The target is phosphoribosyl-dephospho-CoA transferase from Thiomonas sp. X19.

Target sequence: MPAIQALAAVERAWSAWPGLRWGPGGSVGFELASGLASVGNDSDLDLVVLLDRAIPRSEAHTLWKQLPHQGPARMDVQLQTPAGAVALSEYAMGAGSVMLRSANGARLTRDPWAEAPRAEVA

Starting minibinder: LEEEIRVYYKRFKNLEVLYQASDKKSDKEALVKYKKVFNPLYKQAKYYAKTDSKKAEEVIKQMGKHVDKMADALEESQQ

Here is the predicted structure of the unmutated complex.
Amino acid sequence: MPAIQALAAVERAWSAWPGLRWGPGGSVGFELASGLASVGNDSDLDLVVLLDRAIPRSEAHTLWKQLPHQGPARMDVQLQTPAGAVALSEYAMGAGSVMLRSANGARLTRDPWAEAPRAEVA
Amino acid sequence: LEEEIRVYYKRFKNLEVLYQASDKKSDKEALVKYKKVFNPLYKQAKYYAKTDSKKAEEVIKQMGKHVDKMADALEESQQ
């Protein structure tokens, strides 16, 4: 399956980043967590990177460039911040405001980590 | 090249949603202008990505500058 092959390539590419917390989401994440087949030949690879602290845009650009963009599956990478999710490609490739997505909707920010964290109630 | 085009296309579509949600008439008018510039750039980038990668890179750079301006203009307008 192209998406699973892409995941293996990402693991190799990002193996040099000690402490980077990331994993697959979407159908790939579901199949790996559940053991139920859900990944198809046309499946995109959705990735989540957990970033409680800010990284410079230059580091984000390095992460994005190391991805196997010419590989067998399209990849969507989300940076999970305390305030919400930001696309890695947008943060890495832009110099301006990026879209921050949360349960409350989407907004623009120049620094996702400067935003107030979304309150979570158990 | 095609992945970069996809990135800027998705960024444009996300910004379009925010512009359409704005209460300001000027933002909605600005969106019309931005779409008129972006749509030809997107088509040119896709065409040149298959035929002339050097021209494709130039067009993609223009796409990036355009969407960055869209984001900054909306953020400034919302202040």

Every structure and binding effect described here is a computed prediction, not an experimental finding.

## Step 1

The starting design, our first incumbent, has no reliable placement on the target. If we make Glu4Ser, Ala71Asn and Glu75Arg in the binder, do we lose affinity?

Yes, predicted affinity falls, so we keep the start. The variant cannot be placed reliably either, leaving no contacts to explain why.

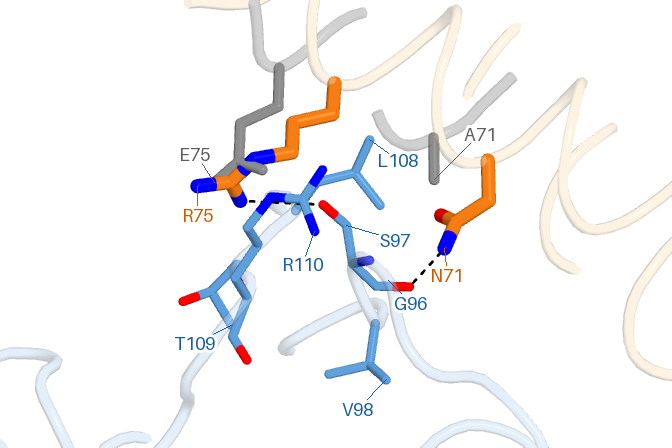
Glu75Arg and Ala71Asn near target Ser97, Leu108 and Arg110, with old side chains gray, new ones orange and target residues blue. These views use one predicted model apiece and draw its polar contacts as dashes; a bond that most other predictions lack is treated as absent in the text.

## Step 2

With no known contacts to guide us, are Tyr8Phe and Asn14Ala in helix 1, plus Asp68His and Asp72Lys in helix 3, likely to strengthen binding?

No, they are predicted to weaken it, and the start stays. Where the binder sits remains uncertain.

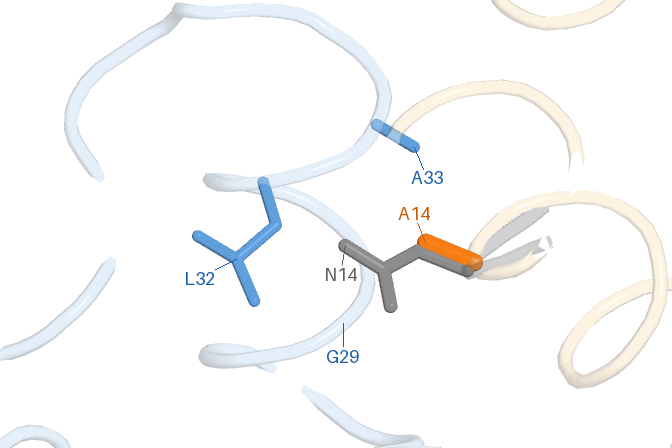
Asn14Ala near target Gly29, Leu32 and Ala33, with the old binder overlaid on the new pose.

## Step 3

Does pairing Asn14Asp in helix 1 with Glu75His in helix 3 favour binding or disfavour it?

It favours it in the model, and this becomes the incumbent. A defined interface appears: Asp14 rests against target Met99 and forms a salt bridge with target Arg101, while His75 lies against target Ser97, Leu108 and Arg110. A charge pair and a well-seated ring may anchor one helix each, though we cannot divide the credit.

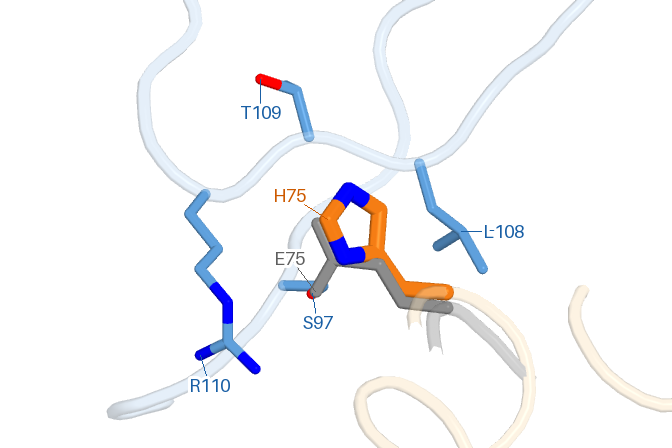
Glu75His beside target Ser97, Leu108, Thr109 and Arg110.

## Step 4

In helix 1, Val7 touches target Ser89 and Met93, Tyr8 hydrogen-bonds to that methionine's backbone, and Asp14 pairs with target Arg101. How do Val7Ile, Tyr8His and Asp14Asn change affinity?

They leave predicted affinity about unchanged, so the incumbent stays. The larger Ile7 also reaches target Trp64, but the hydrogen bond and charge pair go, as does binder Arg11's salt bridge to target Glu90. Extra packing may offset the polar losses.

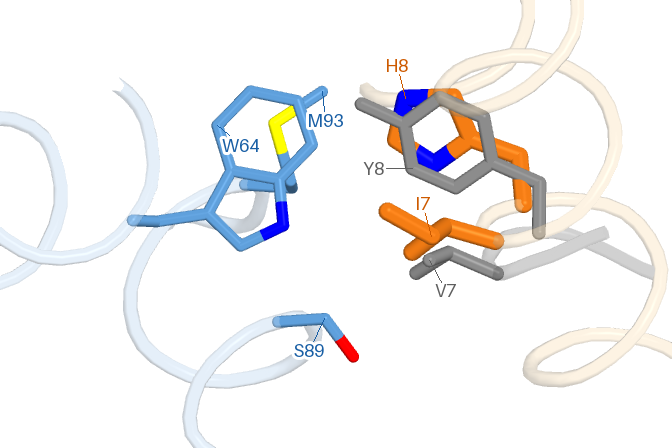
Val7Ile and Tyr8His beside target Trp64, Ser89 and Met93.

## Step 5

Binder Glu3 touches target His69, Val7 and Tyr8 meet target Met93, and Val67 in helix 3 has no lasting target contact. If we make Glu3Ile, Val7Ile, Tyr8Phe and Val67Leu, do we lose affinity?

No, we are predicted to gain it, and all four carry forward. Ile3 stays against target His69, Ile7 adds target Trp64, and Phe8 keeps target Met93 without the hydrogen bond. Binder Asp68 also engages target Ala95 and Gly96. Nonpolar side chains plausibly suit the tryptophan and methionine patch, though no substitution is isolated.

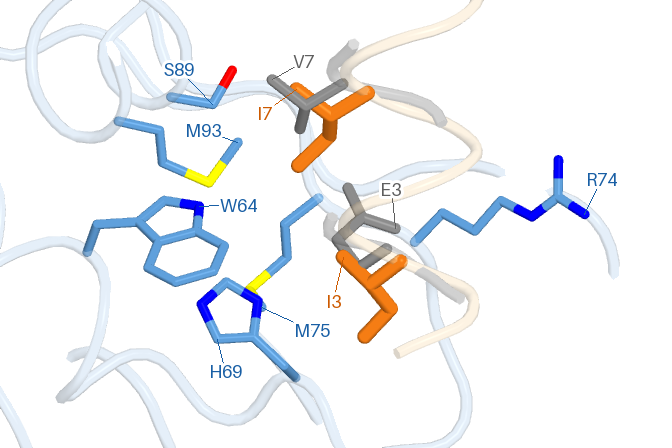
Val7Ile and Glu3Ile near target Trp64, His69, Ser89 and Met93.

## Step 6

Binder Ile3 meets target His69, Asp14 pairs with target Arg101, and His75 leans on target Leu108, while Tyr9 has no regular partner. Are Ile3Glu, Tyr9Asn, Asp14Asn and His75Glu likely to strengthen binding?

No, modelled binding is far weaker. Glu3 only grazes the target and Asn14 loses the salt bridge. Glu75 hydrogen-bonds to target Ser97 and the backbone of target Arg110, but this apparently cannot make up for undoing three earlier substitutions.

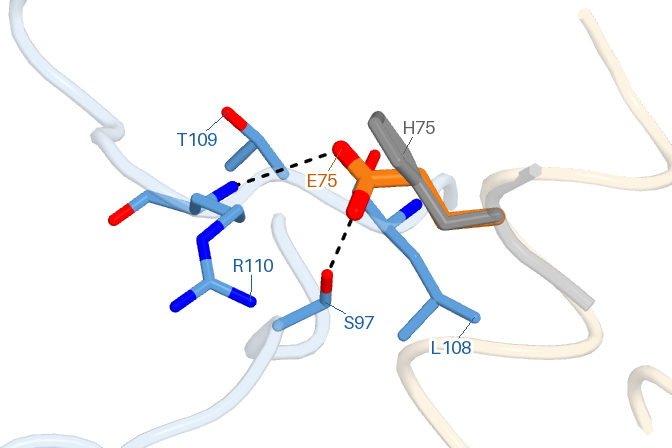
His75Glu beside target Ser97, Leu108, Thr109 and Arg110.

## Step 7

Binder Gln20, Ser22 and Lys25, around the loop between helices 1 and 2, make no sustained target contact. Does combining Gln20Asn, Ser22Thr and Lys25Glu favour binding or disfavour it?

Neither, the prediction suggests, and the incumbent stays. The replacements also stay off the interface, which may be why even a charge reversal is tolerated.

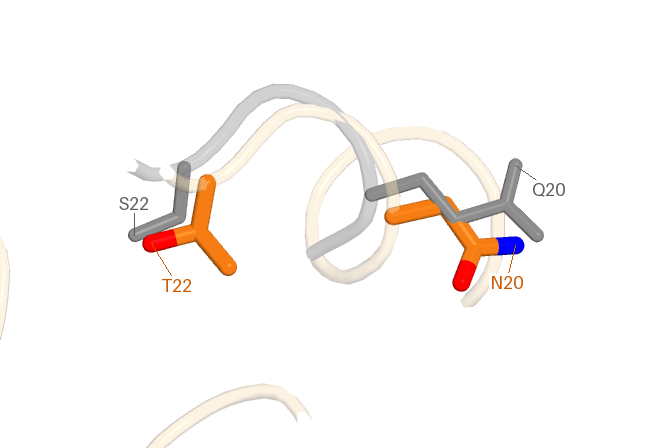
Gln20Asn and Ser22Thr, with no target residue close enough to draw.

## Step 8

Now leave binder Ser22 alone. How do Gln20Asn and Lys25Glu, both outside the interface, change affinity?

Computed affinity again hardly moves, and neither is kept. No contacts appear, and comparison with step 7 suggests that Ser22Thr matters little.

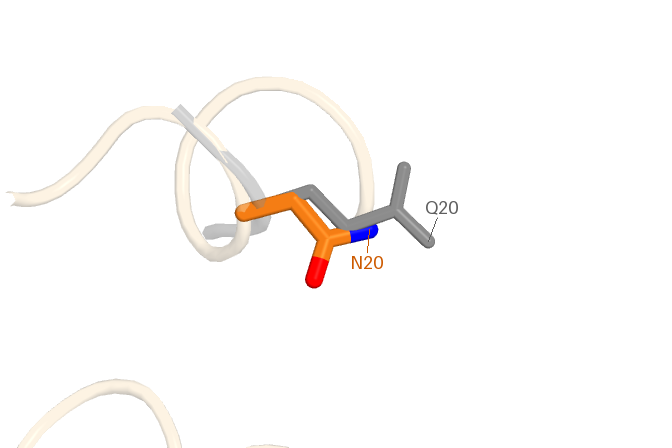
Gln20Asn, with no target residue within drawing range.

## Step 9

Binder Phe8 touches target Met93, Asp72 hydrogen-bonds to target Ser97 and pairs with target Arg110, and Gln78 has no consistent partner. If we make Phe8Leu, Asp72Leu and Gln78Leu, do we lose affinity?

Yes, predicted affinity falls sharply, and the binder has no dependable placement. Leucine can supply neither the aspartate's polar bonds nor the ring's broad face, and either loss could matter.

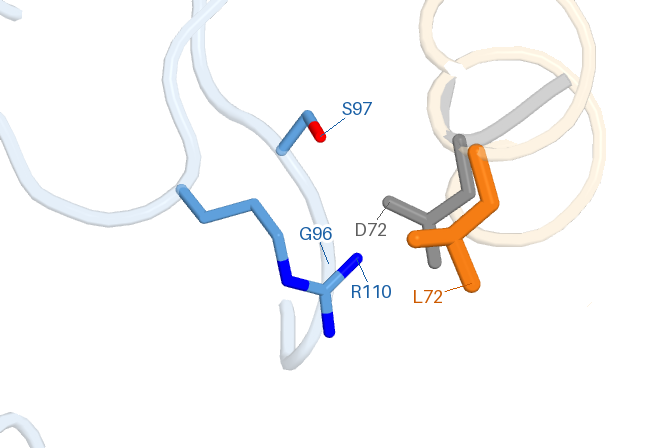
Asp72Leu near target Gly96, Ser97 and Arg110, with the variant overlaid on the earlier pose.

## Step 10

Binder Arg6, Ile7 and Leu15 touch target Arg74, Trp64 and Leu108 respectively, while binder Asp68 hydrogen-bonds to the backbone of target Ala95 and Gly96. Are Arg6Gln, Ile7Thr, Leu15Ile and Asp68Leu likely to strengthen binding?

No, they are expected to weaken it greatly, and no clear complex emerges. Possibly threonine is too small and polar for its patch, or the loss of the aspartate's backbone bonds is costly.

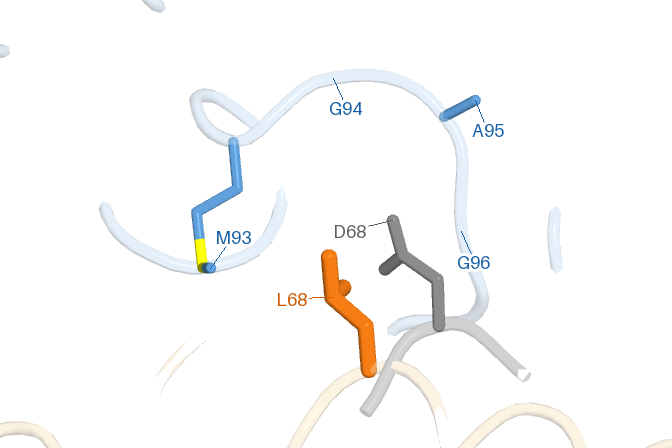
Asp68Leu beside target Met93, Gly94, Ala95 and Gly96.

## Step 11

Binder Ile3, Asp14 and Leu74 meet target His69, Arg101 and Leu108 respectively, and the binder's loop residue Asp23 is unengaged. Does combining Ile3Glu, Asp14Asn, Asp23Lys and Leu74Met favour binding or disfavour it?

It disfavours it in the model. Met74 still reaches target Leu108, but Glu3 merely brushes the target, and Asn14 holds target Arg101 by a hydrogen bond instead of a salt bridge. Looser packing and lost charge pairing may both contribute.

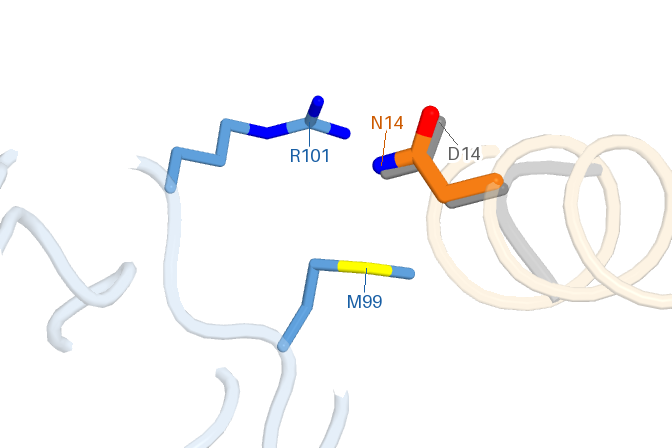
Asp14Asn beside target Met99 and Arg101.

## Step 12

Binder Leu18 covers target Met99 and Leu108, Asp68 holds the target's Gly94 to Gly96 loop, and His75 meets target Ser97, Leu108 and Arg110. How do Leu18Met, Asp68Gln and His75Gln change affinity?

They lower predicted affinity steeply, and the binder's position becomes uncertain. All three replacements are more flexible, so they may be costlier to fix in place.

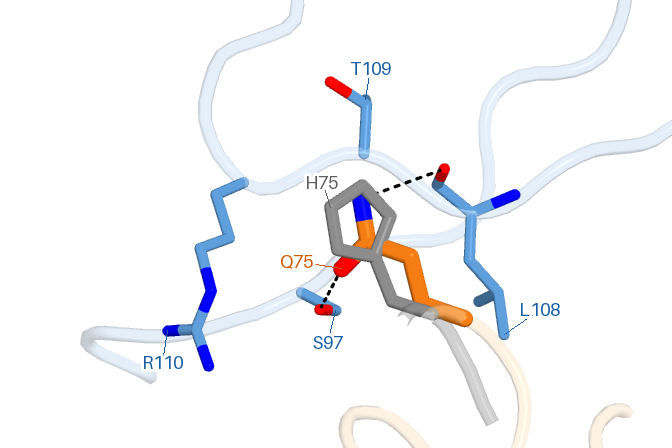
His75Gln beside target Ser97, Leu108, Thr109 and Arg110.

## Step 13

Binder Ile3, Phe8 and His75 rest on target His69, Met93 and Leu108 respectively. If we make Ile3Glu, Phe8Leu and His75Glu, do we lose affinity?

Yes, modelled affinity drops a long way, leaving no trustworthy contacts. Both glutamates also feature in step 6, hinting that carboxylates suit these packing sites poorly, although losing the ring at binder position 8 may contribute.

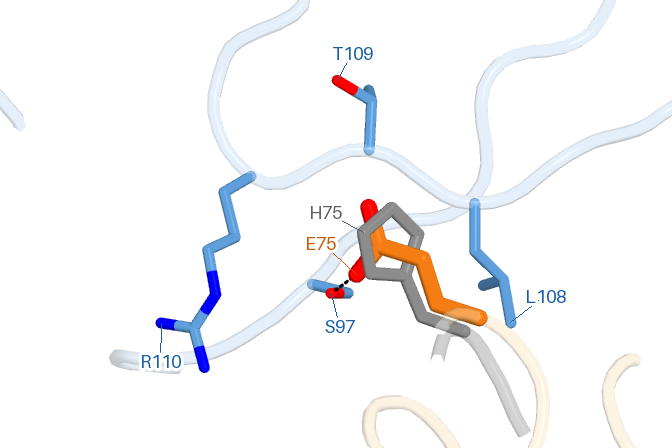
His75Glu near target Ser97, Leu108, Thr109 and Arg110.

## Step 14

Leu1 at the binder's tip, Tyr42 in helix 2 and Lys65 in helix 3 make no persistent target contact. Are Leu1Gly, Tyr42His and Lys65Ala likely to strengthen binding?

Yes, predicted binding improves greatly, and this becomes the incumbent. The new residues do not engage the target either, so their contacts do not explain the gain. An effect on the binder's own fold is possible, but that is conjecture.

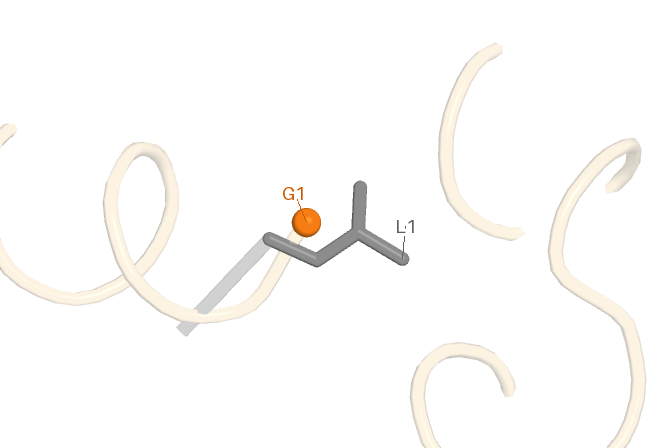
Leu1Gly, with no target residue near enough to show.

## Step 15

Binder Arg6 lies near the like-charged target Arg74, Ala71 sits against target Ser97, and Leu74 and His75 share target Leu108. Does combining Arg6Glu, Ala71Phe, Leu74Ala and His75Glu favour binding or disfavour it?

It strongly disfavours it in the prediction, which no longer settles on a complex. Phenylalanine may crowd a site that fits alanine, while the next two substitutions may strip packing, outweighing any relief of charge repulsion.

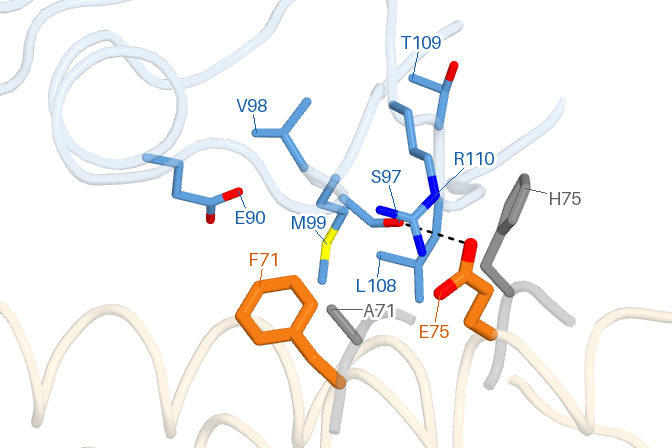
His75Glu and Ala71Phe near target Ser97, Leu108 and Arg110.

## Step 16

Binder Arg11 forms a salt bridge with target Glu90 and bonds to the backbone of target Ser97. Binder Asp68, Ala71 and His75 line the loop carrying that serine. How do Arg11Asn, Asp68Tyr, Ala71Gln and His75Met change affinity?

They lower computed affinity severely, with no credible docking. Asparagine lacks arginine's reach and charge, and bulkier residues at binder positions 68 and 71 may push helix 3 away.

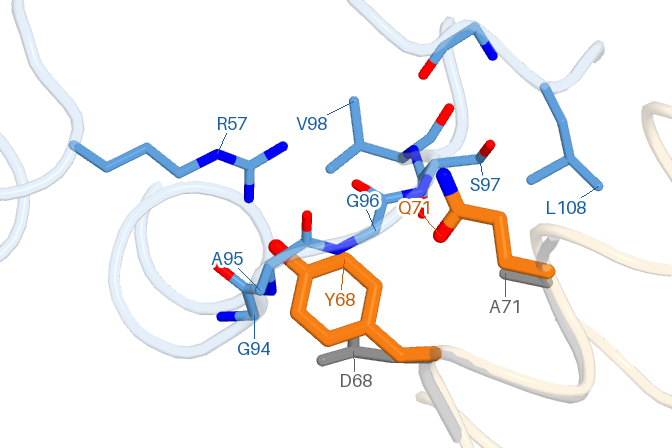
Asp68Tyr and Ala71Gln near target Gly94 to Ser97, with the variant overlaid on the earlier pose.

## Step 17

In helix 3, Asp72 hydrogen-bonds to target Ser97 and Leu74 touches target Leu108. If we make Asp72Pro and Leu74Gln, do we lose affinity?

Yes, the predicted loss is large, and the interface is no longer defined. Proline probably distorts the helix as well as removing hydrogen bonds, and glutamine is a poor partner for a nonpolar side chain.

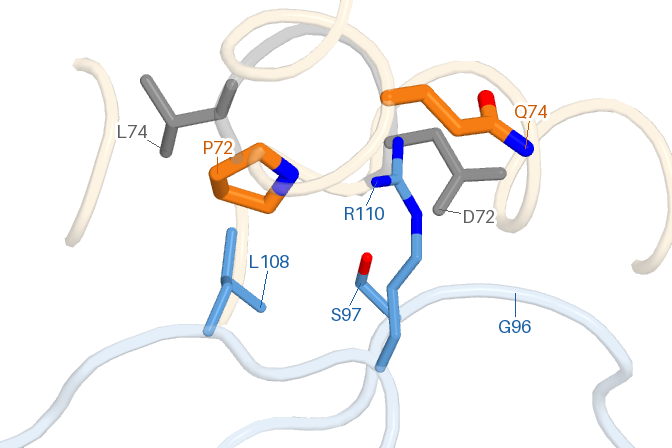
Asp72Pro and Leu74Gln near target Ser97, Leu108 and Arg110, with the variant overlaid on the earlier pose.

## Step 18

Along helix 1, Phe8 meets target Met93, Arg11 pairs with target Glu90, and Leu15 and Leu18 press on target Leu108. Are Phe8Tyr, Arg11Leu, Leu15Ile and Leu18Phe likely to strengthen binding?

No, they are predicted to weaken it greatly, and no reliable arrangement remains. Tyr8 fits the interface in step 3, so suspicion falls more on the lost charge pair or the reshaped leucine sites.

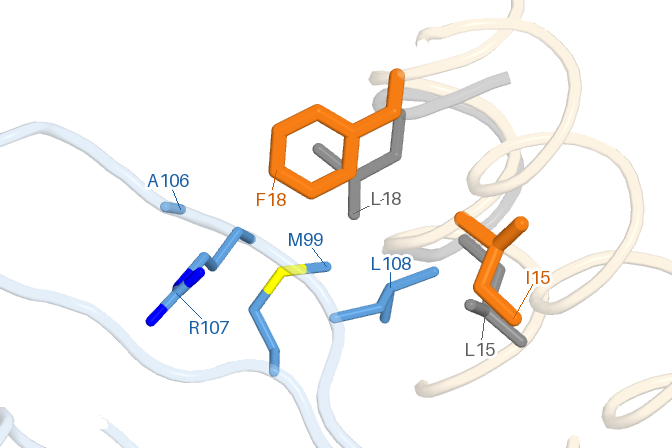
Leu18Phe and Leu15Ile near target Met99, Ala106, Arg107 and Leu108.

## What the target asks for

The best design is the incumbent from step 14, predicted to bind far better than the start. It carries Leu1Gly, Glu3Ile, Val7Ile, Tyr8Phe, Asn14Asp, Tyr42His, Lys65Ala, Val67Leu and Glu75His.

Final sequence: GEIEIRIFYKRFKDLEVLYQASDKKSDKEALVKYKKVFNPLHKQAKYYAKTDSKKAEEVIKQMGAHLDKMADALHESQQ

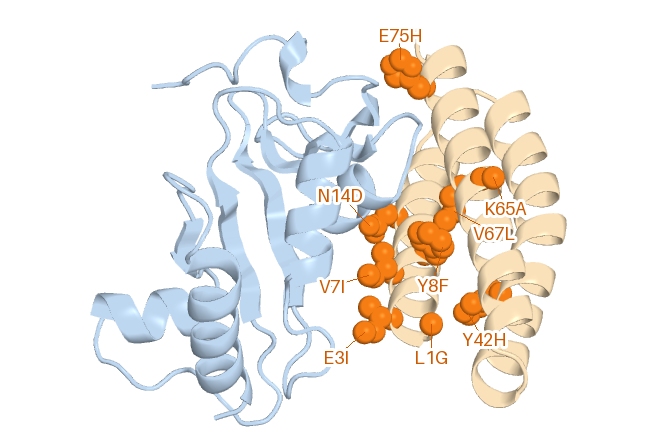
The final complex, with the target pale blue, the binder pale orange and side chains that differ from the start as orange spheres.

On binder helix 1, the predictions favour nonpolar Ile3, Ile7 and Phe8 against target His69, Trp64 and Met93, and leucines at 15 and 18 against target Leu108. Between these patches they favour complementary charges, with binder Arg11 and Asp14 facing target Glu90 and Arg101.

On helix 3, they favour aspartates at 68 and 72 to hydrogen-bond with the target's Ala95 to Ser97 loop, a small residue at 71, and Leu74 and His75 against target Leu108. Away from the interface, they favour binder Gly1, His42 and Ala65 as a set.

Variants fare worse in the model when they put glutamate at binder positions 3 or 75, leucine at 8, bulk at 71 or proline in helix 3, or when they give up binder Arg11, Asp68 or Asp72. Because the substitutions always come in groups, each single-position preference remains an inference.